Client: The target is hydroxymyristoyl-ACP dehydratase from Bacteroidia, and the binder is a small designed protein.
Target sequence: MKQPLYEGESIKKLIPQRMPIMMVDTFYDATPEEGHTGLTVAEDNFFCREGHFIEPGLIEHIAQSASAFAGYNAIAEGKETPIGFIGEVKNFKMNFLPKAGDRILTEIKIQSVVMNITLLTAEAKVDGNVAASCTMKIFIKE
Starting binder sequence, the first parent sequence: MIREALDEYYDRYRRGEITAEEFIELSIEAIAEEFGETVDEEDILLVIIIAITHRAAEGNPGALNSPEFRELFEELLRMLRERRRQ

Modelled complex:
């Protein structure tokens, strides 16, 4: 069982979002180009409809995972955590919707950083099966 | 910036200055102009849904239950579902 670096209340140190739209509850680890996060889908999650975590929820989860990665790196450099927003989503593919109670484990991979724009790819998995993937551009505001 | 434009359009919609249809049309156009016509309409709708959710929540989390937010959110979801059926 992997030990997270941030979970519970401490995840708030990495991301600016708060309830009801917090969509990451765990940050496990990172290399310079990869970050790993988690989310257990609560039945009353804002993006949970009829027992399923819908597509905008998966997109927000991926975006907040990127924010957590950026926040982690900023803290490591003694800097304030940045604020980012989704600029573009490409090639979103959804194989299935996670169910309430499912544990989503997500890997983000940084493809490039040019000025304040981060290009990444992401894969969100439940029980080892890819639920969704996409390419995303995040604009970082420092 | 795209986010600032979307926030402005949502605020005008919330104030009753434009309709949900007008908001959606303006928002799709703004994103398409910024990122080119090769972006899938489904992906554009996802960005818009996230933008209005963040904008509504910024002022008051209870605004996510407001009739104007729910009406727009549900219309965008309906459009998303229609696009996925191809």
């Amino acid at each position: 069982m992997k030990q997270p670096l941030y979970e519970g209340e401490s995840i708030k140190k990495l991301i600016p979002q708060r309830m009801p739209i917090m969509m990451v509850d765990t940050f496990y680890d990172a290399t310079p180009e990869e970050g790993h996060t988690g989310l257990t889908v609560a039945e009353d999650n804002f993006f949970c409809r009829e027992g399923h975590f819908i597509e905008p929820g998966l997109i927000e989860h991926i975006a907040q995972s990127a924010s957590a990665f950026a926040g982690y790196n900023a803290i490591a450099e003694g800097k304030e955590t940045p604020i980012g927003f989704i600029g573009e989503v490409k090639n979103f593919k959804m194989n299935f919707l996670p169910k309430a109670g499912d544990r989503i484990l997500t890997e983000i991979k940084i493809q490039s950083v040019v000025m304040n724009i981060t290009l990444l790819t992401a894969e969100a998995k439940v029980d080892g099966n890819v639920a969704a993937s996409c390419t995303m551009k995040i604009f970082i505001k420092e | 910036m795209i986010r600032e434009a979307l926030d402005e359009y949502y605020d005008r919609y919330r104030r009753g200055e434009i309709t949900a249809e007008e908001f959606i049309e303006l928002s799709i156009e703004a994103i398409a102009e910024e990122f080119g016509e090769t972006v899938d309409e489904e992906d554009i709708l996802l960005v818009i849904i996230i933008a209005i959710t963040h904008r509504a929540a910024e002022g008051n989390p209870g605004a996510l239950n407001s009739p104007e937010f729910r009406e727009l959110f549900e219309e965008l979801l309906r459009m998303l579902r229609e696009r996925r059926r191809q």

Consultant: Every structure and outcome here is computed, not measured, so experiments could show different effects on binding.

Client: The first round takes three mutations on the binder's helix 3: Leu46Phe + Ile50Tyr + Thr53Phe. Is this variant predicted to improve on the parent sequence?

Consultant: No, it is predicted to be a large step backward, and the parent sequence stays. In the parent, Leu46 lies against the target's Glu55, Pro56, Ile59 and Phe92, Ile50 against its Pro56, Glu60 and Ile86, and Thr53 only grazes its Ile21, Phe46 and Phe47. With the three aromatics, the model finds no placement it trusts, so there are no new contacts to read. Too much added bulk is a plausible reason, but the round can't say which residue is at fault.

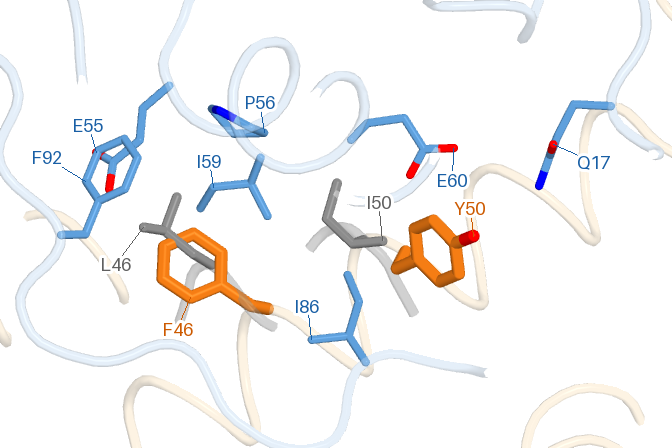
Leu46Phe and Ile50Tyr, with the old side chains in gray, the new ones in orange, and target residues including Glu55, Pro56, Ile59, Glu60, Ile86 and Phe92 in blue. Here and below, any dashes link polar atoms that lie close in one sampled model; the text goes by what most predictions agree on, which may be fewer bonds.

Client: Next is His54Tyr + Pro61Arg + Leu64Tyr, the first on helix 3 and the others on helix 4. Is that bad news for binding?

Consultant: Yes, very bad news, by prediction; the parent sequence is unchanged. His54 hydrogen-bonds to the target's Glu60, Pro61 just touches its Pro20, and Leu64 sits against its Pro20 and Phe46. The variant has no dependable modelled position. Leu64 may be better off fully greasy beside a proline and a phenylalanine, though the three mutations can't be separated.

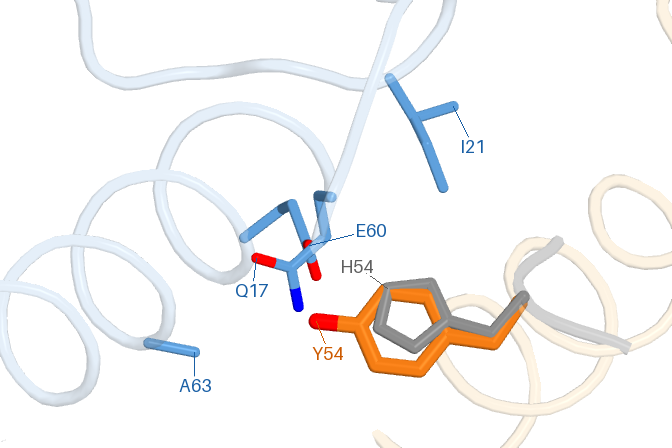
His54Tyr, laid onto the earlier design's pose, with the target's Gln17, Ile21, Glu60 and Ala63.

Client: Rate Arg3Phe + Leu46Ile for affinity: positive, negative or null? Position 3 is on helix 1.

Consultant: Negative, most likely, and plainly so; neither mutation is kept. Phe3 holds the target's Phe85, as Arg3 does, and adds Ile86. Ile46 keeps all four of leucine's neighbors. The losses are elsewhere: Asp43 gives up the target's Lys90 and its hydrogen bond to the backbone of Asn91, and Val47 leaves Val89. Small gains by Ile50 at Ile59 and Leu80 at Pro56 apparently don't make up for that.

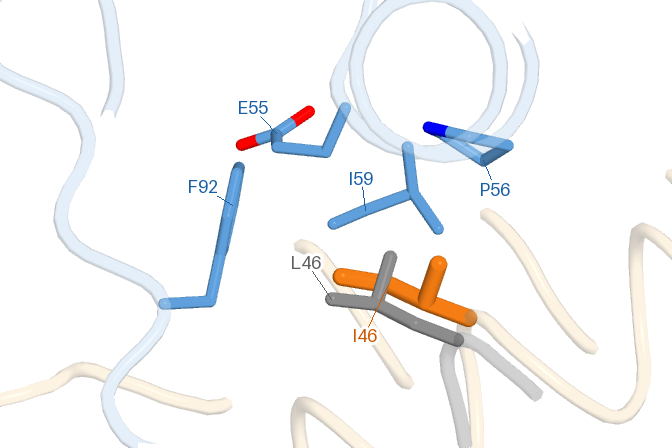
Leu46Ile beside the target's Glu55, Pro56, Ile59 and Phe92.

Client: Now Leu46Trp + Leu64Phe + Leu80Arg, with position 80 on helix 5. Is it predicted to beat the parent sequence?

Consultant: No, it is predicted to fall far behind, so the parent stays. Leu46 and Leu64 have the neighbors already described, and Leu80 rests against the target's Glu55. An arginine at 80 could in principle pair with that glutamate, but the model settles on no reliable arrangement. Tryptophan's size at 46 is one possible cause; the round doesn't isolate it.

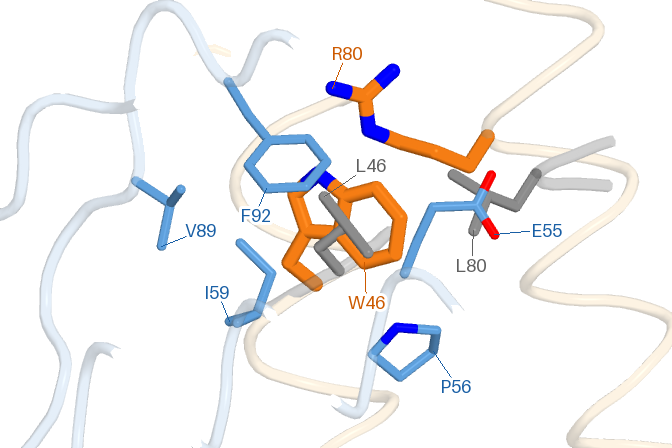
Leu46Trp and Leu80Arg, with the target's Glu55, Pro56, Ile59, Val89 and Phe92.

Client: Asp43Glu + Leu46Tyr + Ile49Val changes three helix 3 positions. Bad news for the binder?

Consultant: Neither good nor bad: the prediction is roughly level, and the parent sequence is retained. Glu43 keeps the target's Val89 and Lys90 and hydrogen-bonds to the backbone of Asn91 and also Phe92. Tyr46 touches the same four residues as leucine, and Val49 stays on Pro56, as Ile49 does. Against that, Val47 loses Val89, Leu77 loses Pro56 and Leu80 loses Glu55. The gains and losses may simply offset each other.

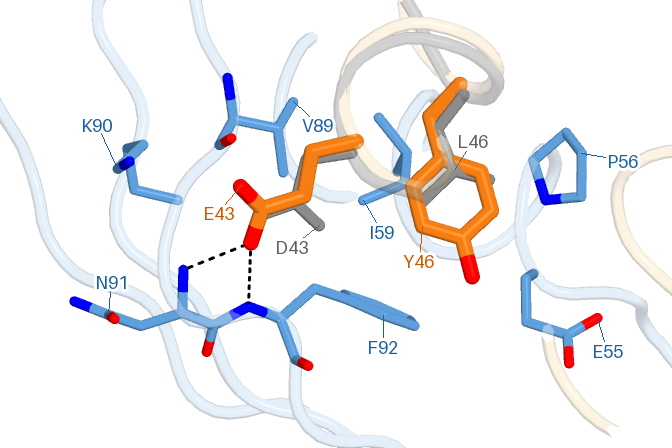
Asp43Glu and Leu46Tyr, near target residues including Glu55, Ile59, Lys90, Asn91 and Phe92.

Client: How would you rate His54Ile + Phe69Trp, on helices 3 and 5?

Consultant: Strongly negative, most likely, so both are dropped. His54 has its hydrogen bond to the target's Glu60, and Phe69 lies against its Phe46. The variant's placement is too uncertain to interpret. Isoleucine can't hydrogen-bond to Glu60 through its side chain, which may matter, but the larger aromatic at 69 could equally be responsible.

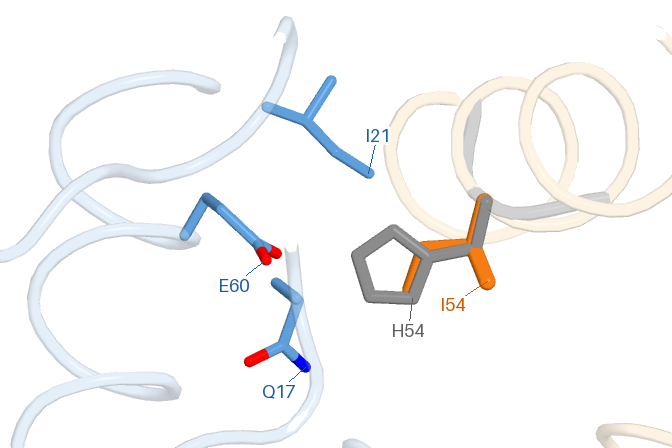
His54Ile, laid onto the earlier design's pose, with the target's Gln17, Ile21 and Glu60.

Client: Met1Arg + Leu64Glu + Arg84Ala touches the N-terminal loop, helix 4 and helix 5. Is an improvement expected?

Consultant: No, a large predicted step backward; the parent is unchanged. This time the contacts can be read. Glu64 keeps the target's Phe46 but loses Pro20. Ala84 loses Arg84's salt bridge with Glu55, and Phe73 lets go of Phe46. Position 1 has no steady contact before or after. Thr53 gains Phe47 and Ala57 gains Ile21, without rescuing the score. The likeliest reading is that a greasy contact and a charge pair are both weakened.

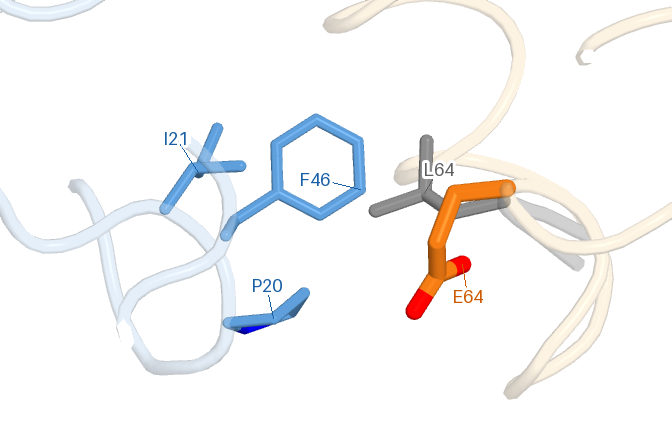
Leu64Glu with the target's Pro20, Ile21 and Phe46.

Client: Is Leu46Tyr + Val47Phe, two neighbors on helix 3, bad news?

Consultant: Yes, by a wide predicted margin, and the parent sequence holds. Val47 normally sits against the target's Val89, and Leu46 in its usual group. The model no longer gives a trustworthy pose. Since Tyr46 comes out level in an earlier round, the bulk of Phe47 is a reasonable suspect, though the partners differ there and this is no proof.

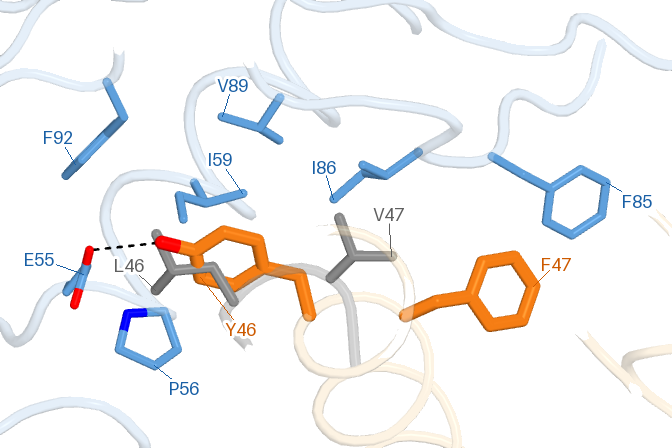
Leu46Tyr and Val47Phe, near target residues including Pro56, Ile59, Phe85, Ile86, Val89 and Phe92.

Client: Rate Ile50Lys + Phe73Asn, on helices 3 and 5.

Consultant: Negative, most likely, and heavily so; neither is carried forward. Ile50 touches the target's Pro56, Glu60 and Ile86, while Phe73 lies against its Phe46 and Phe47. A lysine might pair with Glu60, but no confident arrangement emerges. Both mutations put polar groups where the parent has greasy ones, which probably hurts, in shares that can't be assigned.

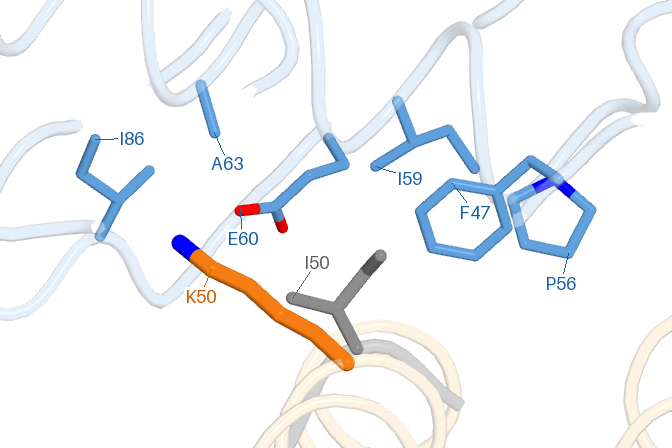
Ile50Lys, near target residues including Phe47, Pro56, Ile59, Glu60 and Ile86.

Client: Ile50Val + His54Arg goes back to two helix 3 positions. Is it predicted to improve on the parent?

Consultant: Yes, a plain predicted improvement, and both mutations enter the parent sequence. Val50 keeps the target's Pro56, Glu60 and Ile86 and adds Ile59. Arg54 replaces histidine's hydrogen bond with a salt bridge to Glu60. Thr53 also gains Phe47, and Ala57 gains Ile21. A full positive charge facing Glu60 likely helps, but the two mutations aren't tested apart.

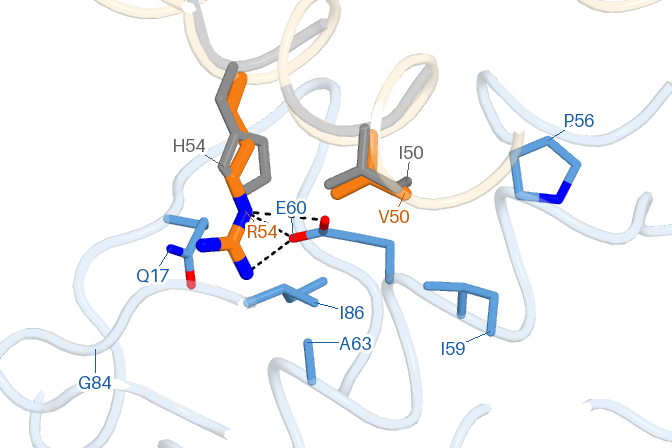
Ile50Val and His54Arg, near target residues including Pro56, Ile59, Glu60, Gly84 and Ile86.

Client: On that new parent, is Phe35Leu + Ile49Glu, on helices 2 and 3, bad news?

Consultant: Yes, very bad news in the predictions, and the new parent stands. Phe35 lies over the target's Gly87 and Glu88, and Ile49 against its Pro56. The variant has no well-supported pose. A charged glutamate is a poor match for a proline, so Ile49Glu may be costly, but the loss of the aromatic at 35 can't be excluded.

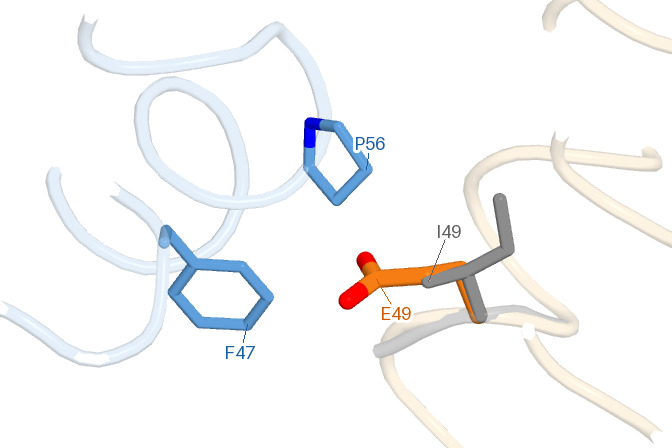
Ile49Glu, laid onto the earlier design's pose, with the target's Phe47 and Pro56.

Client: Arg3Glu + Val39Thr pairs helix 1 with a loop. Positive, negative or null?

Consultant: Null, most likely, so the parent isn't updated. Glu3 stays against the target's Phe85 and forms a salt bridge with Lys141. Thr39 hydrogen-bonds to Glu88, where Val39 has no steady contact, and Phe35 reaches Phe139. The contacts look richer, yet the prediction doesn't move, and they don't explain why.

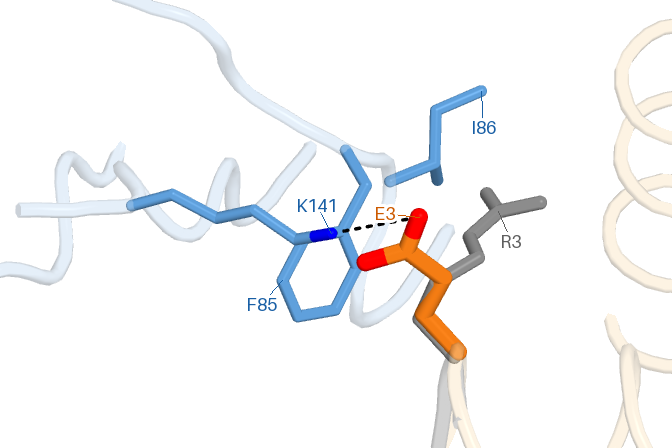
Arg3Glu with the target's Phe85, Ile86 and Lys141.

Client: Arg3Glu comes back with a helix 3 partner: Arg3Glu + Ala51Asn. Is this one predicted to be better than the parent?

Consultant: No, roughly equal again, and the parent remains. Glu3 makes the same contacts as in the previous round. Asn51, replacing an alanine with no steady contact, touches the target's Phe85 and hydrogen-bonds to the backbone of Ile86. Ile2 gains Phe85, Phe35 gains Phe139 and Val47 gains Glu88. Again, the added contacts bring no predicted benefit, for no visible reason.

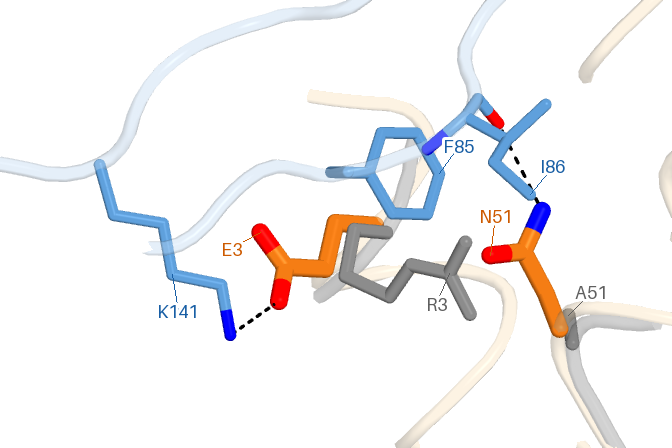
Arg3Glu and Ala51Asn with the target's Phe85, Ile86 and Lys141.

Client: Is Met1Ile + Leu46Lys + Arg84Tyr bad news for binding?

Consultant: Yes, a large predicted loss; none of the three is kept. Ile1 loses Met1's contact with the target's Phe139. Lys46 keeps Glu55, Ile59 and Phe92 but drops Pro56. Tyr84 swaps a salt bridge with Glu55 for a hydrogen bond. Asp43 also loses Lys90 and its bond to the backbone of Asn91, and Leu77 loses Pro56. A charged lysine among greasy neighbors is a likely contributor, not a proven one.

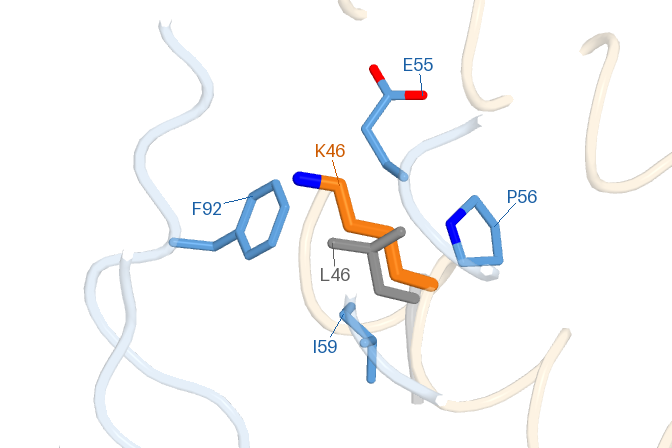
Leu46Lys with the target's Glu55, Pro56, Ile59 and Phe92.

Client: Rate Val47Trp + Thr53Met + Arg81Tyr, two on helix 3 and one on helix 5.

Consultant: Negative, most likely, and by a lot, so the parent is unchanged. Trp47 trades the target's Val89 for Ile86, Gly87 and Glu88. Met53 keeps Phe46 and Phe47 and adds Ile21 and Glu60. Tyr81 has a hydrogen bond to Glu55 in place of arginine's salt bridge. Elsewhere, Phe35 loses Gly87, Leu77 loses Pro56, Leu80 loses Glu55, and the binder's Arg70 ends up near the target's Arg49, a like charge. Tryptophan's bulk may disturb the fit, but that is only one candidate.

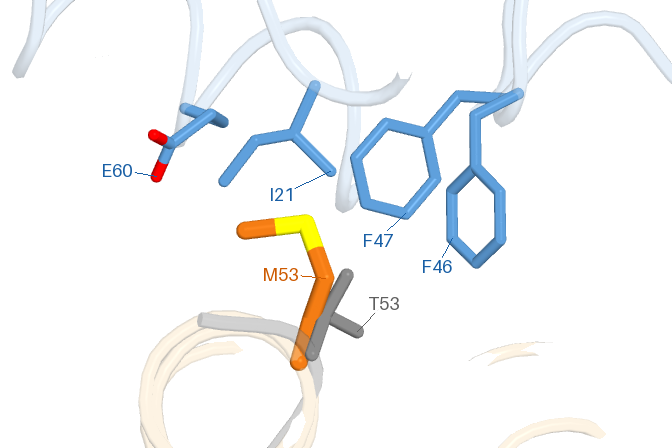
Thr53Met with the target's Ile21, Phe46, Phe47 and Glu60.

Client: Met1Val + Leu77Arg + Leu80Met mostly changes helix 5. Is it predicted to be an improvement?

Consultant: No, it is predicted to be much worse, and the parent stays. Met1 touches the target's Phe139, Leu77 its Arg49, Ile54 and Pro56, and Leu80 its Glu55. The variant has no pose worth interpreting. Arginine at 77 would bring a positive charge toward the target's Arg49, a probable problem, though the round doesn't single it out.

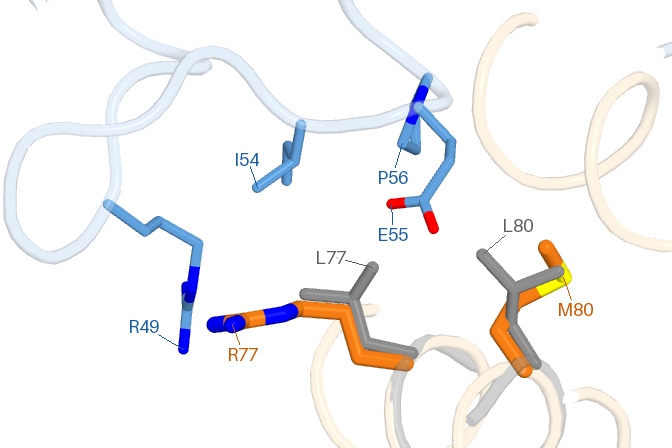
Leu77Arg and Leu80Met, laid onto the earlier design's pose, with the target's Arg49, Ile54, Glu55 and Pro56.

Client: Val50Asn + Arg54Tyr + Pro61Arg revisits both positions that changed in the parent. Bad news?

Consultant: Yes, severely bad news by prediction, so Val50 and Arg54 remain. Val50 touches the target's Pro56, Ile59, Glu60 and Ile86, Arg54 holds its salt bridge with Glu60, and Pro61 brushes Met19 and Pro20. No credible pose comes back. Losing the positive charge opposite Glu60 may be part of it, alongside a polar asparagine at 50.

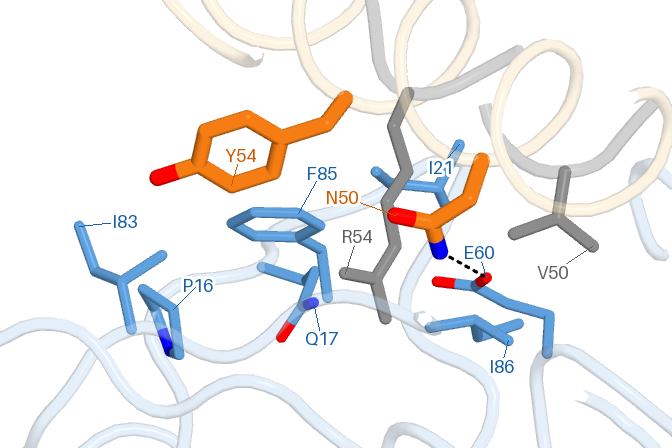
Val50Asn and Arg54Tyr, near target residues including Gln17, Ile21, Glu60, Phe85 and Ile86.

Client: Rate Ile31Gln + Ala32Arg + Thr53Val, two on helix 2 and one on helix 3.

Consultant: Positive, most likely, by a plain margin, and all three join the parent sequence. Val53 keeps threonine's place against the target's Phe46 and Phe47. Gln31 only grazes Gly87, and Arg32 has no steady contact. Phe35 gains Phe139, Asp43 adds a hydrogen bond to the backbone of Phe92, and Val47 gains Ile86. A greasier side chain beside two phenylalanines may help, but the helix 2 mutations could share the credit.

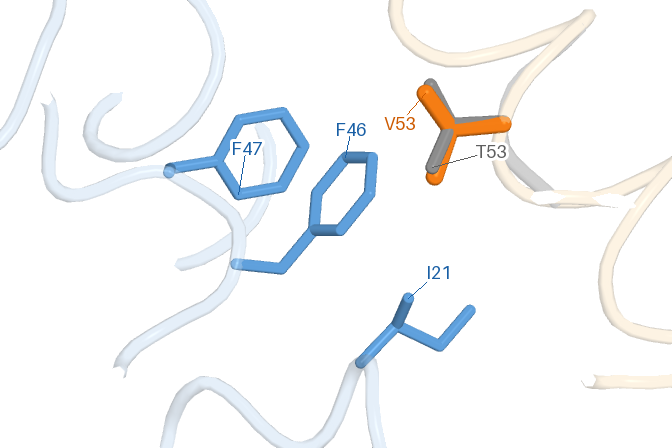
Thr53Val with the target's Ile21, Phe46 and Phe47.

Client: Which design is the overall best?

Consultant: The latest parent, carrying Ile31Gln + Ala32Arg + Ile50Val + Thr53Val + His54Arg, is predicted to be better than the starting design.
Final binder sequence: MIREALDEYYDRYRRGEITAEEFIELSIEAQREEFGETVDEEDILLVIIVAIVRRAAEGNPGALNSPEFRELFEELLRMLRERRRQ

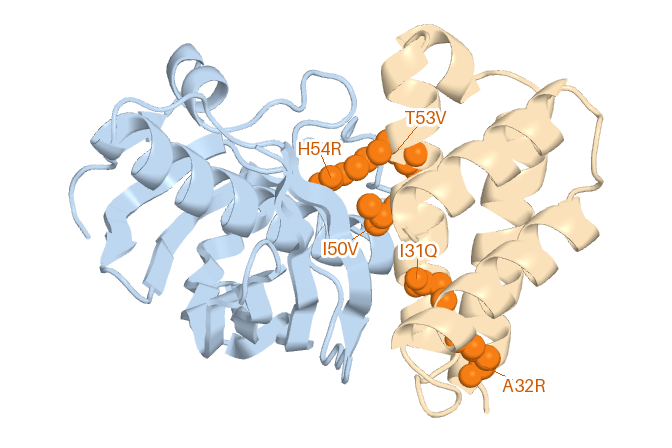
The whole final complex, with the target in pale blue, the binder in pale orange, and the side chains that differ from the start as orange spheres.

Client: What does this target want from a binder?

Consultant: The predictions favor a compact, greasy helix 3. Position 46 does best as leucine: tyrosine is level once, while phenylalanine, tryptophan, isoleucine and lysine appear only in losing rounds. Position 50 suits valine or isoleucine, not tyrosine, lysine or asparagine. Valine suits 47 and 53, and larger replacements there appear only in losing rounds. Position 49 accepts isoleucine or valine, but its one glutamate round fails.

Charge belongs at the edges. Arginine at 54 faces the target's Glu60, and an acid at 43 reaches Lys90 and the nearby backbone. On helix 5, Glu74 pairs with the target's Arg49, and Arg84 with its Glu55. Leu64, Phe69, Phe73 and Leu77 supply greasy contacts there and on helix 4, and every round that alters one of them loses heavily.

What to avoid, then, is extra bulk or misplaced charge in the greasy center, and trusting new contacts alone: glutamate at 3 gains a salt bridge without a predicted benefit. Most mutations are tested in groups, so these are leanings for single positions, not verdicts.